Fitting a nanobody to a loop and helix on a Stenotrophomonas acetyltransferase

The site on this GCN5 family acetyltransferase from Stenotrophomonas posed a problem of mixed chemistry. Leucines and alanines offered nonpolar surface to cover, but beside them lay a loop with polar backbone groups and a helix bearing charged side chains. A binder had to exclude water from the former while leaving the latter with suitable partners. Nothing here was measured: both structures and outcomes were computed.

Target sequence: MANQEGIALAPAEPEDVEQLCTSLQRFNRPFVGEAQESEVRIVARDAQGALLGGILADVALGWLEIHVLWVEPGLRSTGLGSALLEACERRARELGAHSARLDTFDWQAEPFYACHGYAVFARLGDYPPGHERVFMSKRLV

Starting nanobody: EVQLVESGGGVVQPGGSLRLSCVASRITSSLPFMAWYRQTPGNQRDWLATIVSEELIAYADSVKGRFTVSRDNAKNTVYLQMNSLRPEDTALYYCRDALRDYWGQGTLVTVSS

Computed backbone of the complex, before any changes:
Amino acid sequence: MANQEGIALAPAEPEDVEQLCTSLQRFNRPFVGEAQESEVRIVARDAQGALLGGILADVALGWLEIHVLWVEPGLRSTGLGSALLEACERRARELGAHSARLDTFDWQAEPFYACHGYAVFARLGDYPPGHERVFMSKRLV
Amino acid sequence: EVQLVESGGGVVQPGGSLRLSCVASRITSSLPFMAWYRQTPGNQRDWLATIVSEELIAYADSVKGRFTVSRDNAKNTVYLQMNSLRPEDTALYYCRDALRDYWGQGTLVTVSS
């Protein structure tokens, strides 16, 4: 017999997605207040305007989250990556961040971040299979 | 072709200071991405400091707090101010145009009592 109090499962419509996000934001408001999210987007260019590297990050809830740090391969060991990271961290502190976090793959930049005071706090194995995804954090203050 | 000439090296006592200069010539555009390195006999060149702009500067841990890199675009010159020098800082110091991979000939710094 059909359940008269039945629950139906269905793919979400765009309006459902908006309502779910709004409901969660409303639920969270007593804890986070007026959420403020600031972007940190810093690039280095040569005299001709060519992109040499950059860092893309956000500051929210007292945390800097680094999404992208890229340096052209020929500029490795020149200190450009360090300069971008330090500028990003300095801006993040101005925006109220007390800590920073990121994730990277085991073939990418773990040693670089470790040299800048980031510490591993988690690793997920087989992400992708045969590799690890590494999660790192650092106190900024 | 960019030509780089370092100067300002010399002999100094421990705890002393020196300012190195790197003059760039034959520059066809804005002052490039500049870096300082040092080398001791039998070793590879070690990176020390990089300046891309006043907002994009980095230092190796071994010199952070003691060395300061700066630039005077009007003179096409990059400086390395070295304070609180230690015997371990004795080396041949090079500047590098990191974009074009040009190196100067180096200037010798000796820190001894």

Residues are numbered sequentially along each chain, without an antibody numbering scheme. In the starting model, binder Tyr37 and Thr50 hydrogen-bonded to the backbone of target loop residues Ser77 and Thr78, respectively, and binder Phe33, Trp47 and Leu99 gathered around that loop. Binder Leu56 and Ala58 lay along the adjoining helix, where binder Lys64 formed a salt bridge with target Glu86. Each step applied several swaps to the parent sequence, meaning the best design up to that point.

1. The binder with S30N, R96P and L99N was a weaker predicted hit than the parent sequence. In CDR3, Leu99 had rested against target Leu52 and Leu75, and Arg96 had grazed target Ser77 and Thr78, while Ser30 in CDR1 had no consistent partner. The variant could not be placed reliably. A polar amide probably suited the two leucines poorly, though proline could also have distorted the base of CDR3.

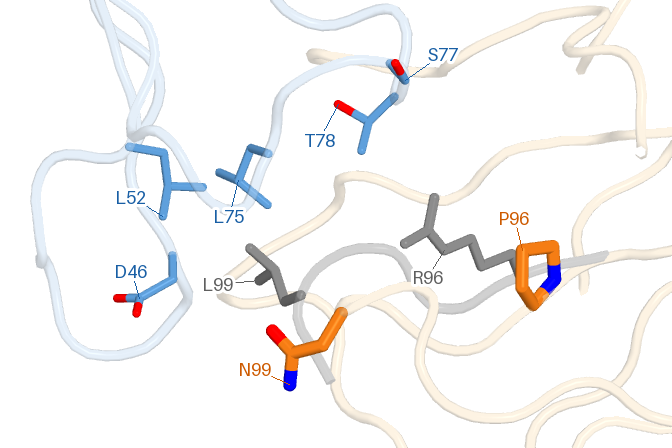
L99N and R96P overlaid on the parent pose near target Leu52, Leu75, Ser77 and Thr78, with old side chains gray, new ones orange and target residues blue. The close-ups each come from a single predicted structure, whose polar contacts are dashed; the text counts only contacts that most of the models share.

2. Relative to the parent sequence, A58P and R96Y weakened the predicted association. Ala58 in CDR2 had sat against Ser82 and Ala83 of the target helix, and no dependable pose emerged after the swaps. Proline may have strained the CDR2 backbone, or tyrosine may have fitted badly beside the target loop.

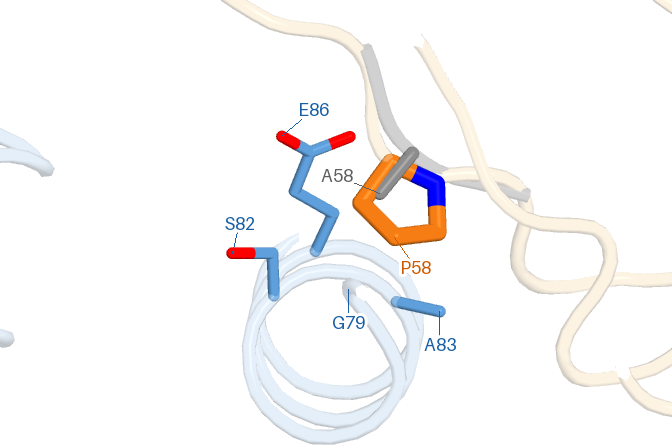
A58P overlaid on the parent pose near target Gly79, Ser82, Ala83 and Glu86.

3. The S29F, A35L and T50L variant was modelled as a weaker binder than the parent sequence. Leucine at CDR2 position 50 lacked the hydroxyl that threonine could offer the backbone of target Thr78. In CDR1, Ala35 had only brushed Thr78, and Ser29 had made no lasting contact. With the new pose uncertain, a lost hydrogen bond and crowding around the loop were plausible causes.

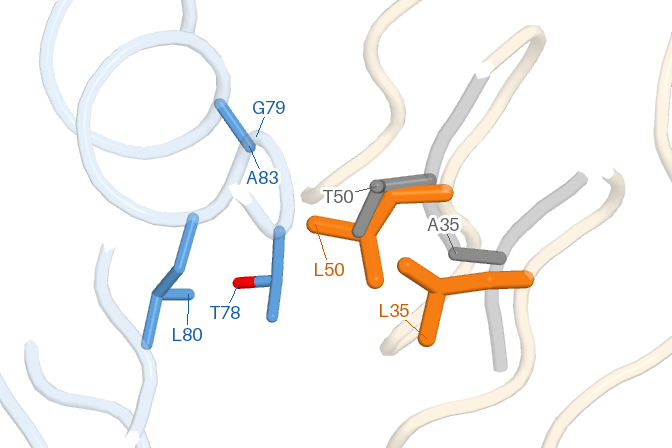
T50L and A35L beside target Thr78, Gly79, Leu80 and Ala83.

4. S29Y with A58S seemed to hurt predicted binding. Serine added a hydroxyl where the methyl of binder Ala58 had met target Ser82 and Ala83, and burying an unpaired hydroxyl is usually costly. The model gave no trustworthy placement, however, and the new ring in CDR1 might equally have been responsible. The starting design remained the parent sequence.

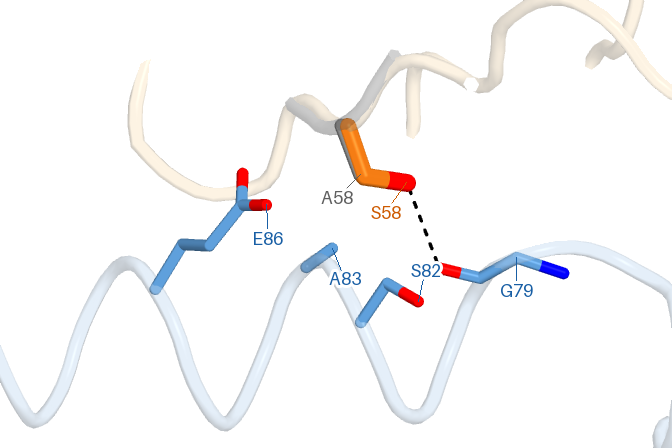
A58S beside target Gly79, Ser82, Ala83 and Glu86.

5. The binder with S29D, F33L and A35P, all in CDR1, was a far stronger predicted hit than the parent sequence. Asp29 gained a hydrogen bond to target Gln48, and Pro35 settled against target Thr78, which alanine had hardly reached. Leu33 only skimmed target Leu75 and Thr78, whereas phenylalanine had covered both and Leu80. The smaller leucine and compact proline may together have fitted the loop better, but no swap was tested alone. All three were carried forward.

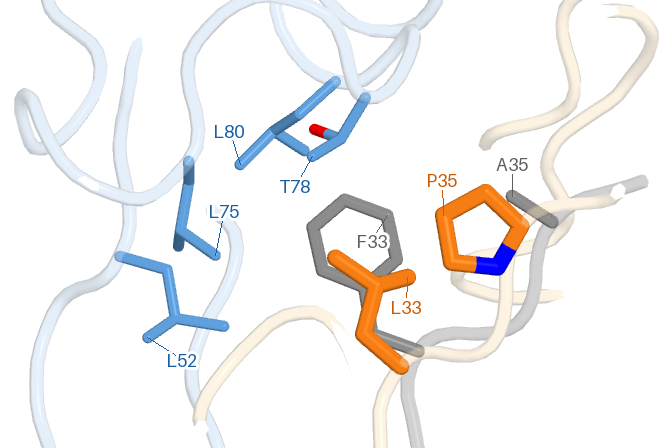
F33L and A35P beside target Leu52, Leu75, Thr78 and Leu80.

6. Relative to the new parent sequence, S30V and I57Y strengthened the computed association. Ile57 in CDR2 had lightly touched target Ala83 and Glu86, whereas Tyr57 lay against target Arg90. Aromatic rings pair well with arginine's flat, charged end, which made this the likelier contributor, especially as binder position 30 merely grazed target Ala47 before and after. Binder Asp29 lost its hydrogen bond to target Gln48, yet both swaps were kept.

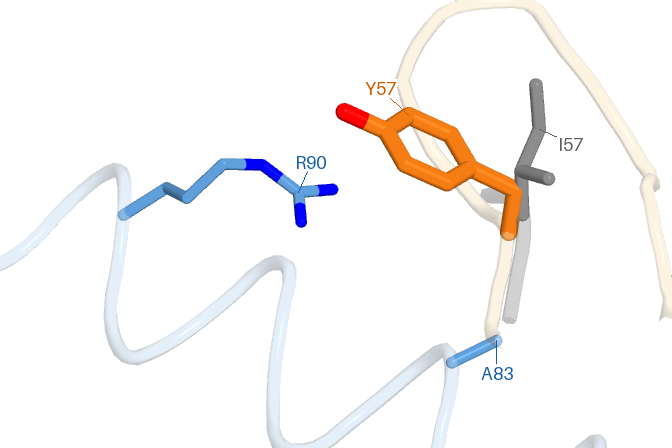
I57Y beside target Ala83 and Arg90.

7. The Y57I and A58S variant, set against the parent sequence, was predicted to bind far more weakly. It removed the ring that had met target Arg90 and again put a hydroxyl at the position facing target Ser82 and Ala83. No reliable pose resulted. Disturbing two neighboring helix contacts could explain the drop, although their shares could not be separated.

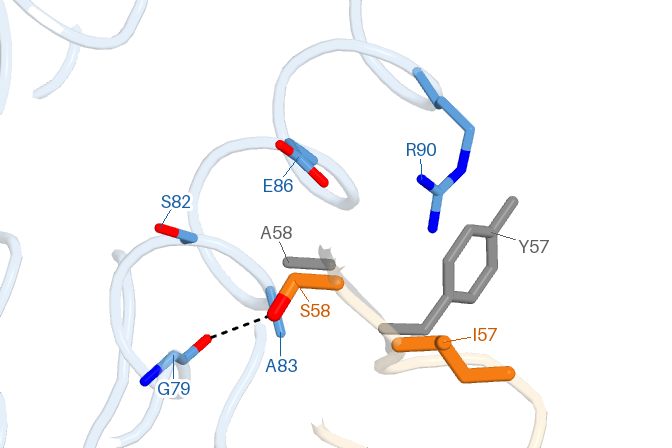
A58S and Y57I beside target Ser82, Ala83, Glu86 and Arg90.

8. Y57A with L99F appeared to hurt modelled binding severely. Alanine offered little to replace tyrosine against target Arg90, while phenylalanine brought a larger, flatter shape to the position facing target Leu52 and Leu75. Either might have mattered, and the variant's placement was too uncertain to tell.

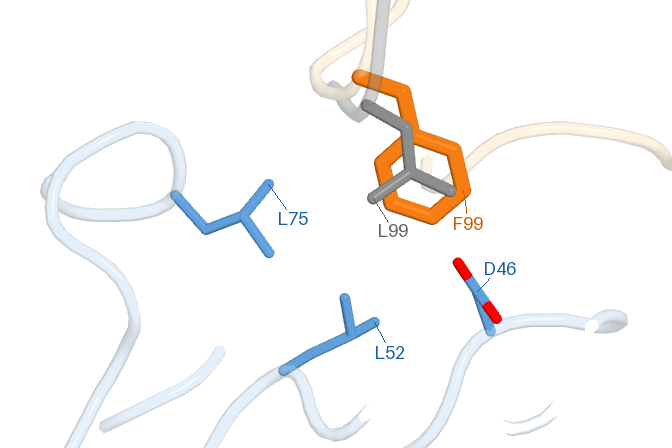
L99F beside target Asp46, Leu52 and Leu75.

9. The binder with T50H, E55A and L56Y, all in CDR2, was a far weaker predicted hit than the parent sequence. Thr50 had fitted against target Thr78 and Gly79, and Leu56 against target Ala83 and Leu84. The variant found no convincing pose, perhaps because both rings were too bulky. Binder Glu55 had bonded to target Arg90 through its backbone, which alanine could in principle still have done.

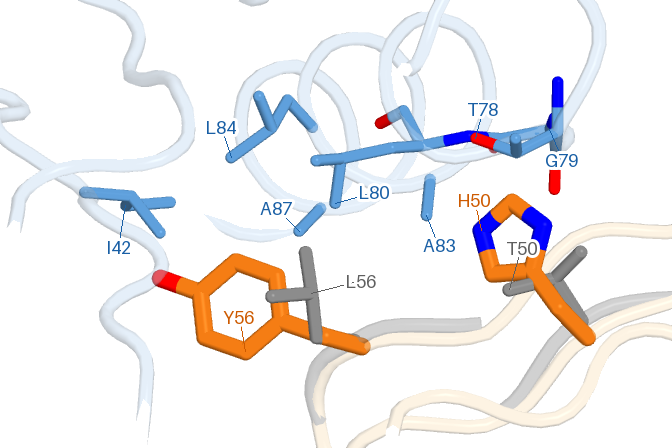
L56Y and T50H overlaid on the parent pose near target Thr78, Gly79, Ala83 and Leu84.

10. Relative to the parent sequence, L56R and L99D greatly weakened the predicted association. Both binder leucines had covered nonpolar target surface, Leu56 at Ala83 and Leu84, and Leu99 at Leu52 and Leu75. The complex could no longer be modelled with any certainty. Charged groups would have had to shed water to occupy those places, a likely reason for the loss.

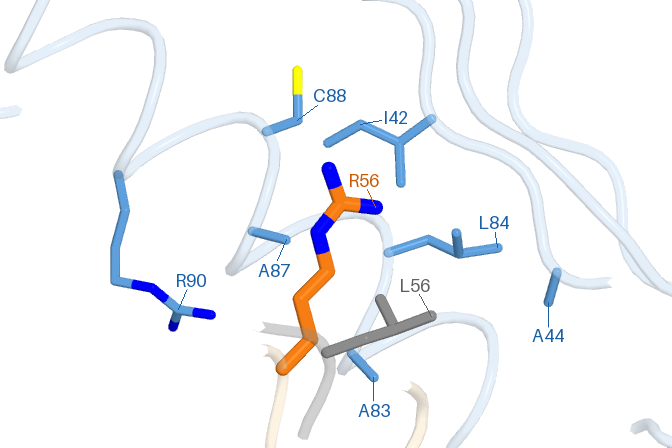
L56R overlaid on the parent pose near target Ile42, Ala44, Ala83, Leu84 and Ala87.

11. The L33I and L99F variant was computed to be a far weaker binder than the parent sequence. Phe99 held on to target Leu75 but lost Leu52. Binder Leu33 had brushed target Thr78 and Leu80, and Ile33 brushed only Leu80. Since both swaps preserved nonpolar character, the result suggested that shape mattered too.

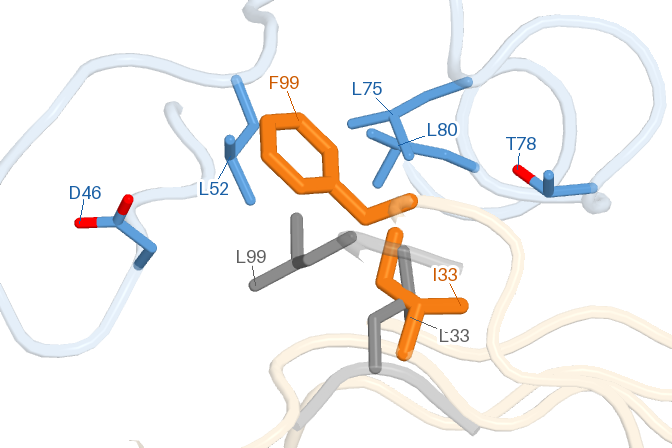
L99F and L33I beside target Leu52, Leu75, Thr78 and Leu80.

12. L56F with Y57L seemed to hurt predicted binding badly. Phe56 met target Ile42 and Ala87 in place of Ala83 and Leu84, and Leu57 traded the contact with target Arg90 for glancing ones with Ala83 and Glu86. Binder Asp29 regained its hydrogen bond to target Gln48, which apparently could not offset the altered fit along the helix.

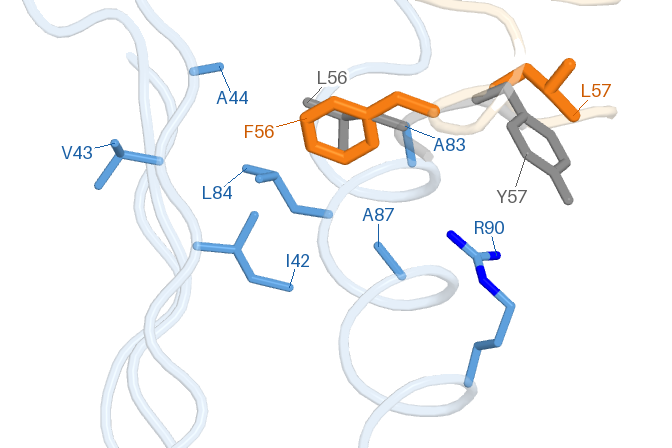
L56F and Y57L beside target Ile42, Ala83, Leu84, Ala87 and Arg90.

13. The binder with L56H and L99F was a weaker predicted hit than the parent sequence, still that of step 6. His56 hydrogen-bonded to target Arg90, but leucine's nonpolar contacts were gone and binder Tyr57 no longer lay against that arginine. Phe99 reached both target Leu52 and Leu75 this time, and binder Trp47 gained contact with target Ser82. The exchange around position 56 therefore looked the likelier cost.

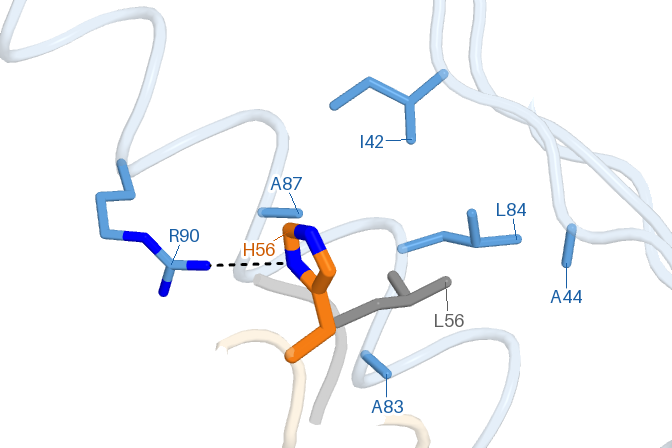
L56H beside target Ala83, Leu84, Ala87 and Arg90.

14. Relative to the parent sequence, L31I and P32A in CDR1 strengthened the modelled association. Ala32 rested on target Asp46, where proline had made no stable contact, and position 31 had no regular partner either way. Binder Asp29 recovered its hydrogen bond to target Gln48, and binder Leu33 closed onto target Leu80. Removing proline may have let CDR1 settle closer, with a possible indirect contribution from Ile31. Both swaps were kept.

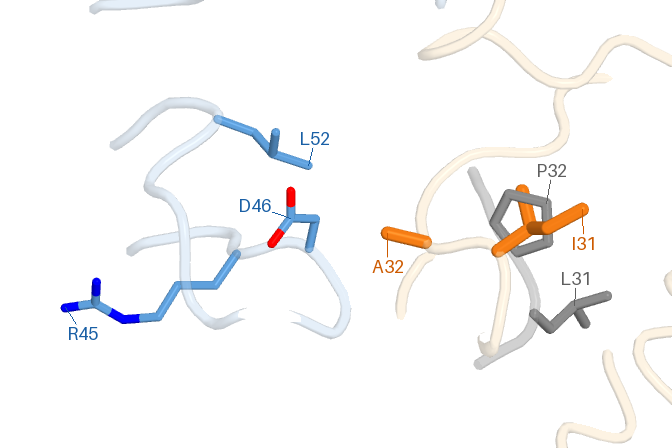
P32A and L31I beside target Arg45, Asp46 and Leu52.

15. The L33F and P35A variant, set against the parent sequence, was a far weaker binder in the prediction. Phe33 met target Thr78 and Leu80 but missed Leu75, Ala35 scarcely reached Thr78, and binder Asp29 lost its bond to target Gln48. Undoing these two swaps from step 5 supported their value as a pair without showing which mattered more.

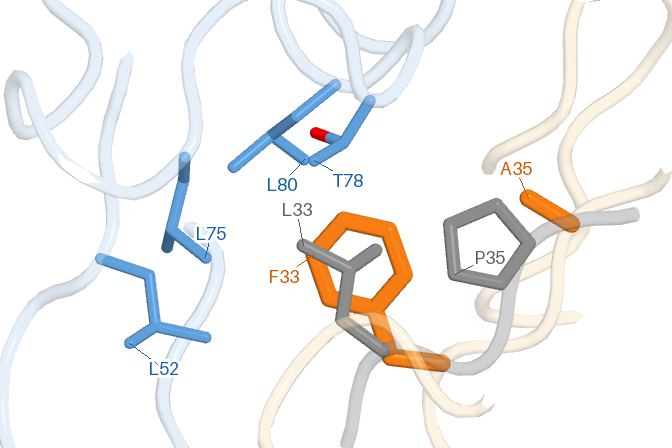
L33F and P35A beside target Leu52, Leu75, Thr78 and Leu80.

The best design was that of step 14, carrying S29D, S30V, L31I, P32A, F33L, A35P and I57Y. It was predicted to bind far better than the starting nanobody, with a well-defined modelled interface.

Final sequence: EVQLVESGGGVVQPGGSLRLSCVASRITDVIALMPWYRQTPGNQRDWLATIVSEELYAYADSVKGRFTVSRDNAKNTVYLQMNSLRPEDTALYYCRDALRDYWGQGTLVTVSS

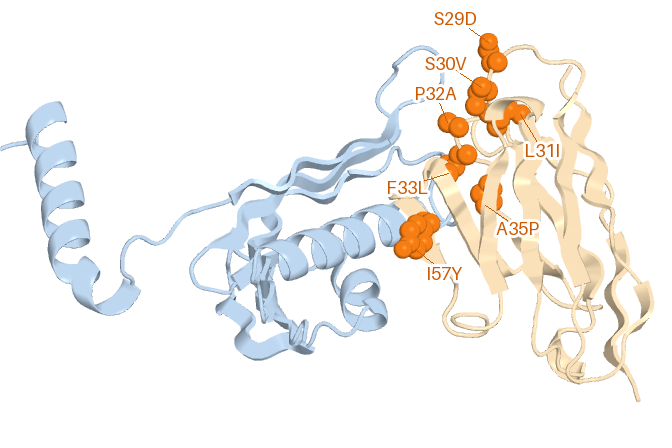
The whole final complex, with the target pale blue, the binder pale orange and side chains that differ from the start as orange spheres.

At the target loop, the predictions favored hydrogen bonds to the backbone surrounded by compact nonpolar side chains. Binder Tyr37, Trp47 and Thr50 supplied the bonds, Leu33 and Pro35 fitted around target Thr78, and Leu99 covered target Leu52 and Leu75. Nearby, a small Ala32 and a polar Asp29 on the binder reached target Asp46 and Gln48, although the Asp29 bond did not consistently track the outcome.

Along the helix, they favored a binder leucine at 56 against target Ala83 and Leu84, tyrosine at 57 against target Arg90, and a small alanine at 58. Binder Lys64 kept its salt bridge to target Glu86 but, like Tyr37 and Trp47, was never varied. The predictions disfavored designs with polar, charged or aromatic replacements for binder Leu56 or Leu99, larger residues at 50, serine or proline at 58, or loss of Tyr57. Because every step combined swaps, each of these preferences remained an inference.